The target is the bacterial ATP-dependent Clp protease adapter protein ClpS.

Target sequence: MIVAESTPRQKQSPQTAAQTQPAEAWRVVVLNDPVNRMSYVVMVLRRVFGFDEPRARQHMLQVHEQGRSIVWTGTREQAEAHLFSLHQWHLTAIIQADETS

Starting binder sequence: SKKEEHMILFGQLFKLLIRLLEKNGVDKKDIEELKKEFKEVERTGDIPVKTLEHILKVIKEAKEINKNNPKVVQKLSVLESEFEDLKKKVQ

Modelled complex:
Amino acid sequence: MIVAESTPRQKQSPQTAAQTQPAEAWRVVVLNDPVNRMSYVVMVLRRVFGFDEPRARQHMLQVHEQGRSIVWTGTREQAEAHLFSLHQWHLTAIIQADETS
Amino acid sequence: SKKEEHMILFGQLFKLLIRLLEKNGVDKKDIEELKKEFKEVERTGDIPVKTLEHILKVIKEAKEINKNNPKVVQKLSVLESEFEDLKKKVQ
Repeated sequence: MIVAESTPRQKQSPQTAAQTQPAEAWRVVVLNDPVNRMSYVVMVLRRVFGFDEPRARQHMLQVHEQGRSIVWTGTREQAEAHLFSLHQWHLTAIIQADETS
Repeated sequence: SKKEEHMILFGQLFKLLIRLLEKNGVDKKDIEELKKEFKEVERTGDIPVKTLEHILKVIKEAKEINKNNPKVVQKLSVLESEFEDLKKKVQ
């Protein structure tokens, strides 16, 4: 069997398509920035991601207490779009791949 | 690829770092040396551990220079933690 090649395309795409292999799982991460007041961070997260207030506040508290919070995960293209939006709102943010191996 | 993923993260963290250093009293020569190292990283696609160690050293010096400005120290500490995590990933 060419099982050996069982994998390629989906590199976007390994053979785990049915296994929810994390295809391009990219995190959008907000980093703590003391210039931004807590209420401002909450407002931005609600505008950019459509969070309700309790969820936005939870992320804001993670940023404050832990230095960072993962606010979105998905394709790289969409993560970059969210990153651009967060930067327009003057939040400090990055994207990073969610792969561990 | 992992190299590409590390480069994307490194570039973002580096840009944030340089902006912070330029505004907060760090020696221009140290900043220019880091910028030269960054260009080499971009050229080669590899992030040497020594470059990350140099960045962390400059961050520690910047924290001392700015020890009386808690907001600057806090921003530097966030970046320090992110660069330390990246260093673990590239080792």

Every structure and change in binding described here is a computer's prediction, not an experimental observation.

## Variant 1: positions 5 and 8

What happens when the binder's first helix carries phenylalanine in place of Glu5 and aspartate in place of Ile8?

Prediction: The variant underperforms the starting design in silico by a wide margin. Originally, binder Glu5 rests against target Trp26 and Ala97, while binder Ile8 lies against target Trp26, Arg76 and Ile95. The mutant cannot be placed reliably on the target, so its contacts are unknown. Aspartate may be costly to bury in a largely nonpolar patch, or phenylalanine may crowd it, but the two effects cannot be separated. The starting design remains the working design.

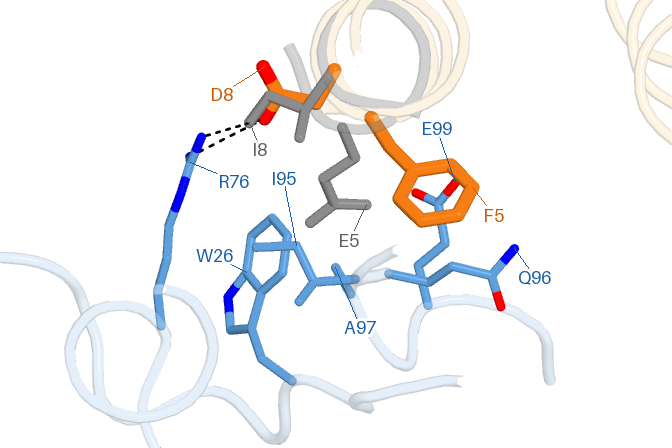
Phenylalanine in place of binder Glu5 and aspartate in place of Ile8, with target Trp26, Arg76, Ile95 and Ala97; in close-ups, old side chains are gray, new ones orange and target residues blue. The close-ups each come from a single predicted structure, whose polar contacts are dashed; some don't hold up in repeat predictions, and the text doesn't count them.

## Variant 2: positions 2 and 75

How does the binder fare with leucine in place of Lys2, in helix 1, and methionine in place of Lys75, in helix 4?

Prediction: Predicted binding is much weaker. Position 2 has no lasting contact with the target either way. Binder Lys75 forms a salt bridge with target Asp33 and leans on Pro34, whereas methionine gives up both and reaches target Leu31. Elsewhere, binder Ile8 loses target Arg76 and binder Val78 loses target Leu31, although binder Lys89 gains a salt bridge with target Glu99. Methionine may compensate poorly for what lysine supplied, but neither mutation is tested alone, and neither is kept.

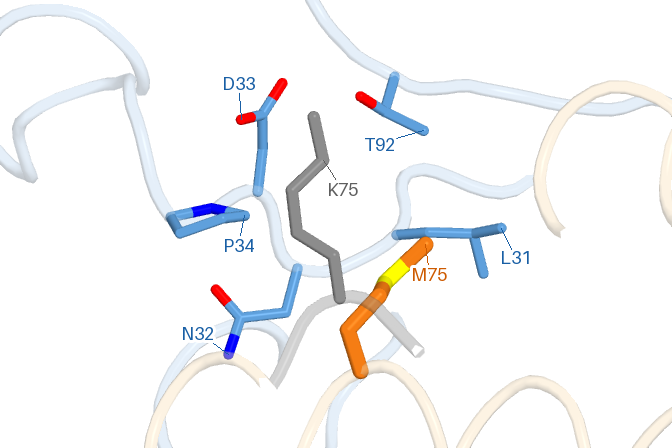
Methionine in place of binder Lys75, with target Leu31, Asn32, Asp33, Pro34 and Thr92.

## Variant 3: position 78

What does threonine in place of Val78 do in the binder's fourth helix?

Prediction: This mutation is predicted to be beneficial. Valine sits against target Leu31, while threonine only grazes Leu31, Asn32 and Gly67. The two side chains are similar in shape, but threonine trades a methyl group for a hydroxyl, which may better suit the polar loops beside Leu31. Such light contacts do not explain the gain by themselves. Thr78 joins the working design.

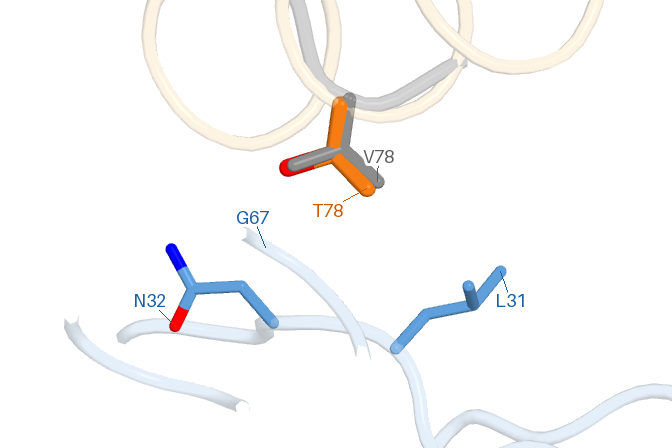
Threonine in place of binder Val78, with target Leu31, Asn32 and Gly67.

## Variant 4: position 71

What follows from reversing a charge in binder helix 4, with glutamate in place of Lys71?

Prediction: The variant is expected to be a far weaker binder. Both side chains lie against target Pro34, so the contacts do not account for the difference. Electrostatics might, since the preceding target residue is Asp33, and an acidic loop would tend to favor a positive neighbor over a negative one. Lys71 stays.

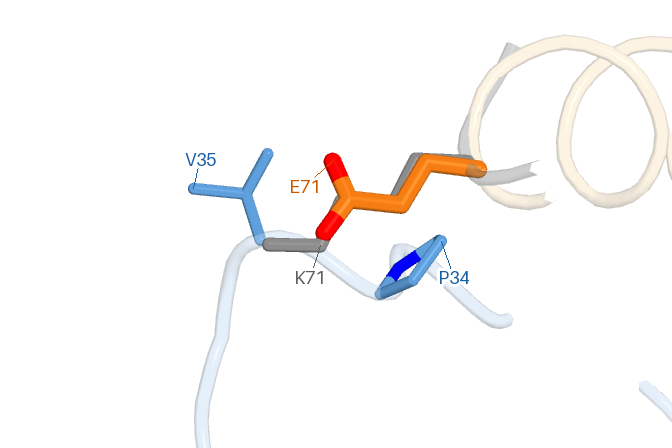
Glutamate in place of binder Lys71, with target Pro34 and Val35.

## Variant 5: positions 5 and 75

What if the binder has alanine in place of Glu5 together with phenylalanine in place of Lys75?

Prediction: The pair outperforms the working design in silico. Binder Glu5 touches target Trp26 and Ala97 but also brings its negative charge close to target Glu99. Alanine keeps the Trp26 contact and removes that likely repulsion. At binder position 75, phenylalanine sacrifices the salt bridge to target Asp33 and spreads across Leu31, Asn32, Asp33, Pro34 and Thr92.

Nearby, binder Gln74 exchanges its contact with target Pro34 for a hydrogen bond to the backbone of target His64. Binder Thr78 settles against target Gly67, and binder Glu82 leaves target Leu31. Charge relief and broader packing are both plausible contributors, so the credit belongs to the pair. Both mutations are carried forward, along with Thr78.

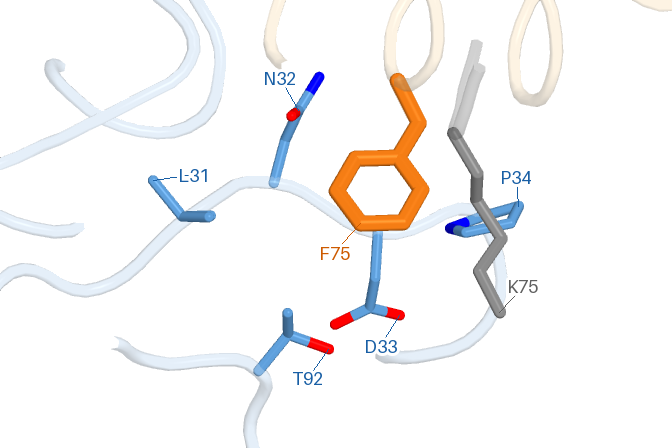
Phenylalanine in place of binder Lys75, with target Leu31, Asn32, Asp33, Pro34 and Thr92.

## Variant 6: position 75

How does the binder respond to serine in place of Phe75?

Prediction: The mutation is predicted to be neutral. Serine merely brushes target Asn32, Asp33 and Pro34, giving up the ring's broad coverage. However, binder Leu20 now meets target Pro34, and binder Thr78 meets target Leu31. These neighbors may make up for the missing ring, and the result suggests that an aromatic side chain is not essential here. With no clear gain, the working design keeps Phe75.

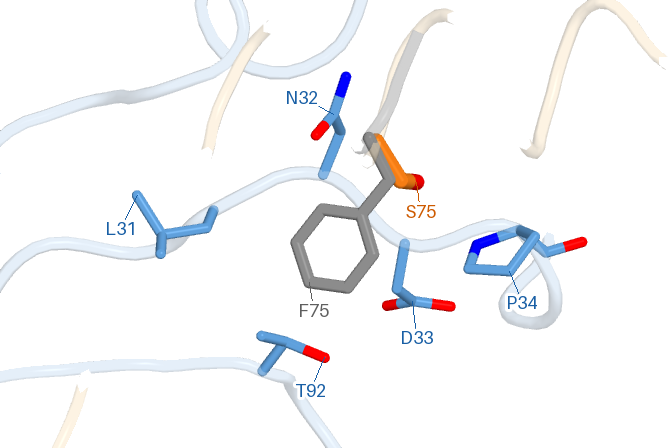
Serine in place of binder Phe75, with target Leu31, Asn32, Asp33, Pro34 and Thr92.

## Variant 7: positions 1 and 75

What comes of threonine in place of Ser1, at the binder's amino terminus, combined with leucine in place of Phe75?

Prediction: Together they are predicted to be strongly deleterious. Binder Ser1 has a faint contact with target Glu24, which threonine does not maintain. Leucine only skims target Asn32, Asp33 and Pro34, and binder Thr78 loses target Gly67. Serine at position 75 makes similarly light contacts without penalty, so losing the ring is an incomplete explanation. Leucine may leave neighbors less room to compensate, and the terminal mutation may also contribute. Both are discarded.

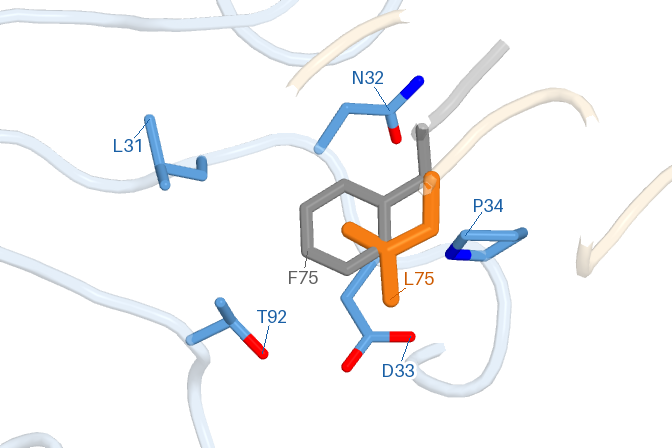
Leucine in place of binder Phe75, with target Leu31, Asn32, Asp33, Pro34 and Thr92.

## Variant 8: position 75

Where does asparagine in place of Phe75 leave the binder?

Prediction: It is expected to be a weaker binder. Of the target surface that phenylalanine covers, asparagine retains only Asp33, and the salt bridge between binder Lys89 and target Glu99 disappears. Unlike serine, asparagine brings no new contacts from neighboring binder residues, which may be why these small polar side chains fare differently. Phe75 is retained.

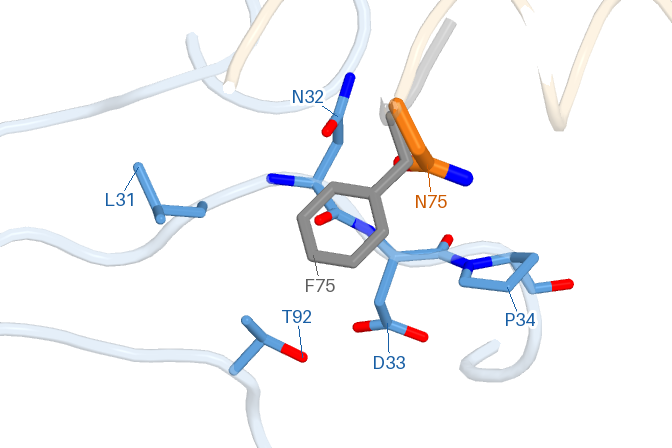
Asparagine in place of binder Phe75, with target Leu31, Asn32, Asp33, Pro34 and Thr92.

## Variant 9: position 6

What is the effect of arginine in place of His6, in the binder's first helix?

Prediction: Predicted binding is essentially unchanged. Histidine forms a hydrogen bond with target Glu99, and arginine lies alongside the same residue and forms a salt bridge. Meanwhile, binder Lys89 loses its own salt bridge to that glutamate. One positive partner seems to replace another, leaving no net benefit. His6 remains in the working design.

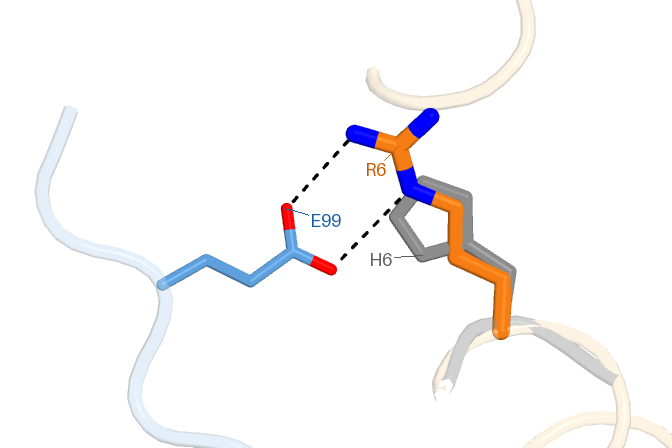
Arginine in place of binder His6, with target Glu99.

## Variant 10: positions 75 and 82

How does binder helix 4 perform with leucine in place of Phe75 and aspartate in place of Glu82?

Prediction: This combination is predicted to be harmful. Leucine now keeps only target Leu31 from the ring's footprint, and binder Thr78 again loses target Gly67. Aspartate preserves the salt bridge to target Arg68 but, being shorter than glutamate, no longer lies along that side chain. Both variants containing Leu75 underperform in silico, which casts suspicion on leucine, although each carries a second mutation. The working design is unchanged.

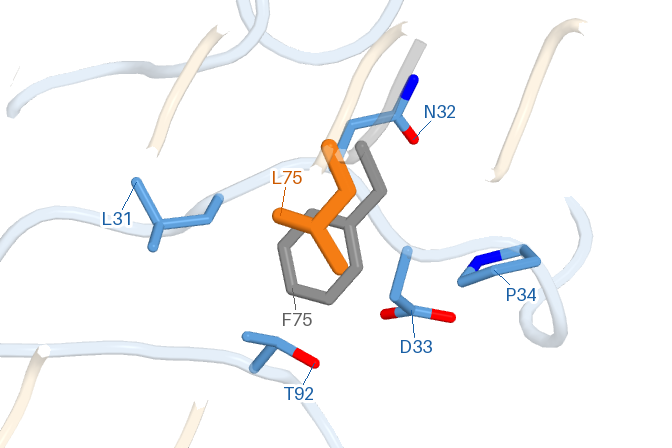
Leucine in place of binder Phe75, with target Leu31, Asn32, Asp33, Pro34 and Thr92.

## Variant 11: position 74

What changes with lysine in place of Gln74, also in the binder's fourth helix?

Prediction: The variant performs about as well as the working design in silico. Glutamine touches target Asn32 and forms a hydrogen bond with the backbone of target His64. Lysine loses the former contact and keeps the latter. Both side chains can donate a hydrogen bond to a backbone carbonyl, which may make them interchangeable here. Gln74 stays.

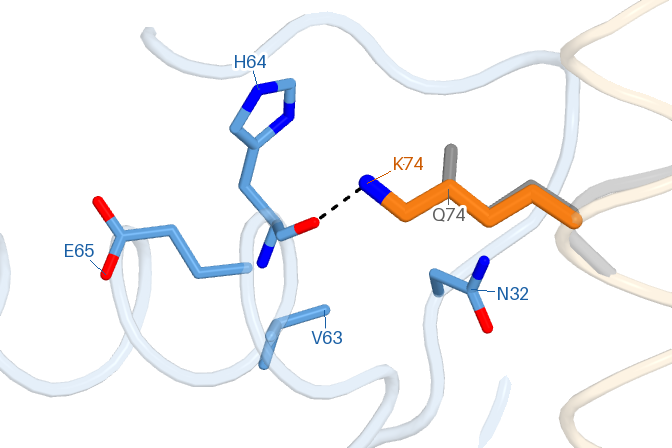
Lysine in place of binder Gln74, with target Asn32, Val63, His64 and Glu65.

## Variant 12: position 75

What does the binder make of arginine in place of Phe75?

Prediction: The variant underperforms in silico. Like the original lysine, arginine forms a salt bridge with target Asp33 and rests on Pro34, but it lacks the ring's contacts with Leu31, Asn32 and Thr92. Its binder neighbors also revert: Gln74 returns to target Pro34 and loses the His64 hydrogen bond, Glu82 returns to target Leu31, and Thr78 leaves target Gly67. Binder Lys89 loses its bridge to target Glu99 as well. Pairing with Asp33 appears to favor a less productive arrangement of helix 4, and Phe75 is kept.

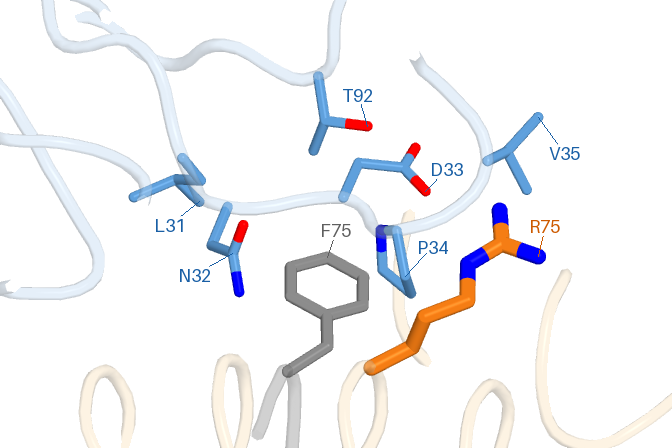
Arginine in place of binder Phe75, with target Leu31, Asn32, Asp33, Pro34, Val35 and Thr92.

## Variant 13: position 4

What happens with methionine in place of Glu4, near the start of the binder's first helix?

Prediction: The mutation is predicted to be harmless, though not helpful. Glutamate forms a salt bridge with target Arg76, while uncharged methionine makes only glancing contact. The bridge may be worth little because water competes well for charged groups near the rim of an interface. The working design keeps Glu4.

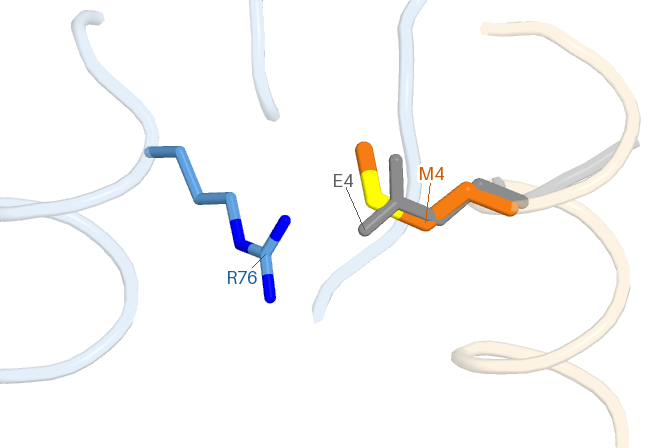
Methionine in place of binder Glu4, with target Arg76.

## Variant 14: position 12

How does leucine in place of Gln12, further along binder helix 1, affect the complex?

Prediction: Predicted binding is far weaker. Glutamine rests against target Ile94 and forms a hydrogen bond with the backbone of Ile95, in a strand. Leucine keeps Ile94 and adds target Leu83, but it cannot make that bond. Binder Phe75 also loses target Leu31, and binder Lys89 loses its bridge to target Glu99. The glutamine probably holds the helix in register and satisfies a backbone group that leucine would cover without a partner. Gln12 is retained.

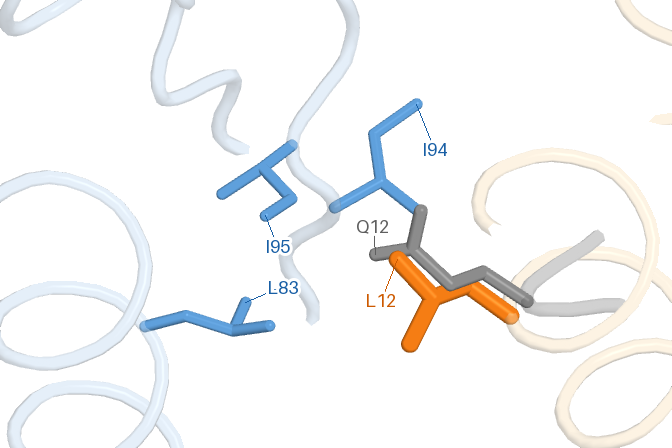
Leucine in place of binder Gln12, with target Leu83, Ile94 and Ile95.

## Variant 15: position 82

What results from isoleucine in place of Glu82 on the binder?

Prediction: This mutation is predicted to be neutral. Isoleucine still lies against target Arg68 but cannot form glutamate's salt bridge. Binder Asp85, about a helical turn away, takes over that pairing, while binder Leu13 loses contact with target Ile94. The arginine thus keeps both a packing partner and a countercharge, which may explain the tolerance. Glu82 stays.

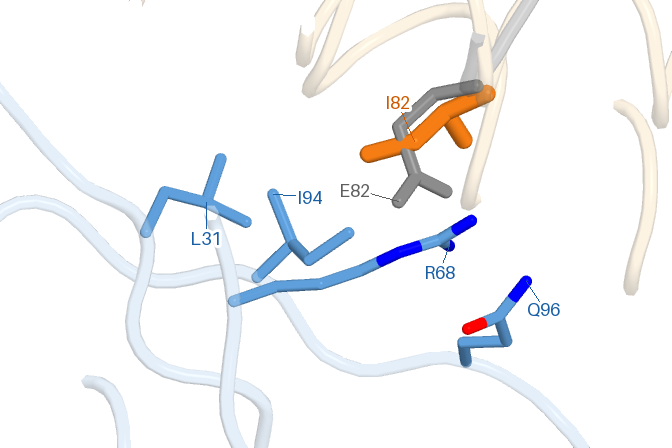
Isoleucine in place of binder Glu82, with target Leu31, Arg68, Ile94 and Gln96.

## Variant 16: position 4

How does the binder do with alanine in place of Glu4?

Prediction: The variant is expected to bind about as well as the working design. The salt bridge to target Arg76 disappears, and alanine makes no consistent contact with the target. Together with the methionine result, this suggests that neither charge nor length matters much at this position. The mutation is not adopted.

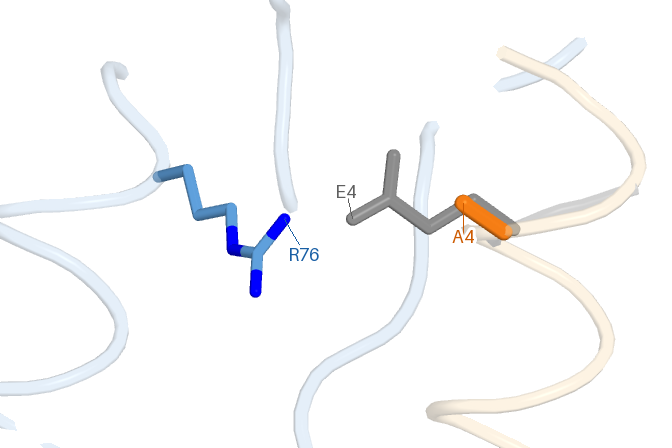
Alanine in place of binder Glu4, with target Arg76.

## Variant 17: positions 16 and 81

What about isoleucine in place of Leu16, in binder helix 1, with aspartate in place of Ser81, in helix 4?

Prediction: The pair is predicted to be very harmful. Leucine and isoleucine both touch target Thr92, and position 81 stays clear of the target in either form. The only contact lost is between binder Phe75 and target Leu31, which hardly explains so large a drop. Isoleucine branches close to the backbone and aspartate is a poor helix former, so either could disturb how the helices sit. Neither is carried forward.

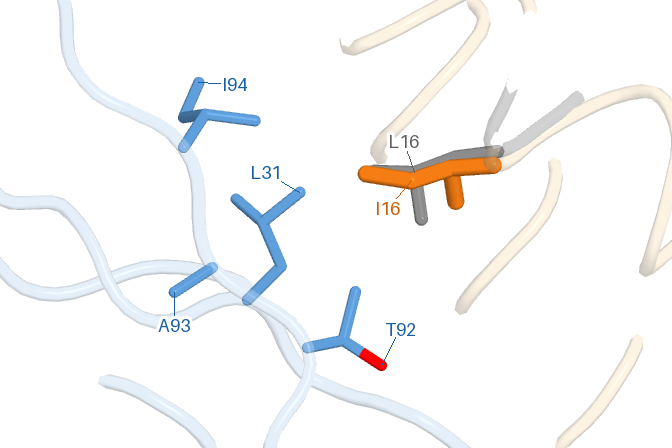
Isoleucine in place of binder Leu16, with target Leu31, Thr92, Ala93 and Ile94.

## The resulting design

The best design overall is variant 5, with alanine in place of Glu5, phenylalanine in place of Lys75 and threonine in place of Val78. Its predicted binding is much stronger than that of the starting design, and its interface is modelled with confidence.

Final binder sequence: SKKEAHMILFGQLFKLLIRLLEKNGVDKKDIEELKKEFKEVERTGDIPVKTLEHILKVIKEAKEINKNNPKVVQFLSTLESEFEDLKKKVQ

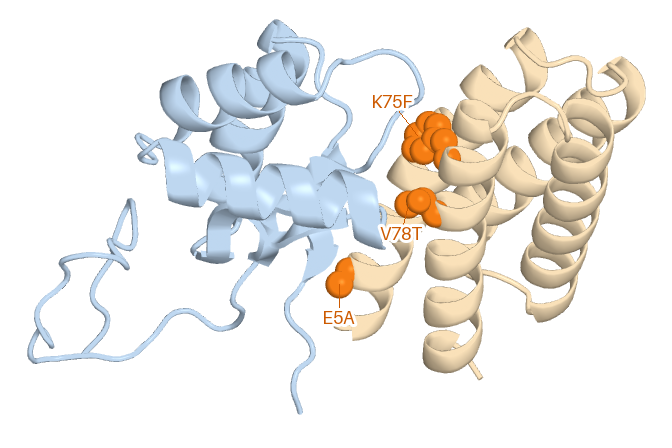
The whole final complex, with the target in pale blue, the binder in pale orange and side chains that differ from the start as orange spheres.

## What ClpS wants from a binder

The predictions favor a binder that engages the target with helices 1 and 4. In helix 1, binder Ala5 and Ile8 cover target Trp26, while binder Leu9, Leu13 and Leu16 meet target Gln96, Ile94 and Thr92, respectively. Amid these nonpolar side chains, position 12 favors glutamine, with its hydrogen bond to the backbone of target Ile95.

In helix 4, the predictions favor lysine at position 71 beside target Pro34, and threonine at 78, which in the final model touches target Gly67 and forms a hydrogen bond with Asn32. Position 75 favors phenylalanine across the target's Leu31 to Pro34 segment, though serine does about as well. Position 74 accepts either glutamine or lysine as a partner for the backbone of target His64.

The charge pairs appear more forgiving. Target Glu99 can be met by histidine or arginine at binder position 6, and target Arg68 by an acid at binder position 82 or 85. The bridge from binder Glu4 to target Arg76 seems dispensable.

The predictions argue against glutamate at binder position 71, leucine at 12, and asparagine or arginine at 75. Leucine or methionine at 75, phenylalanine at 5, aspartate at 8, 81 or 82, and isoleucine at 16 also call for caution, although each underperforms in silico only in the company of another mutation.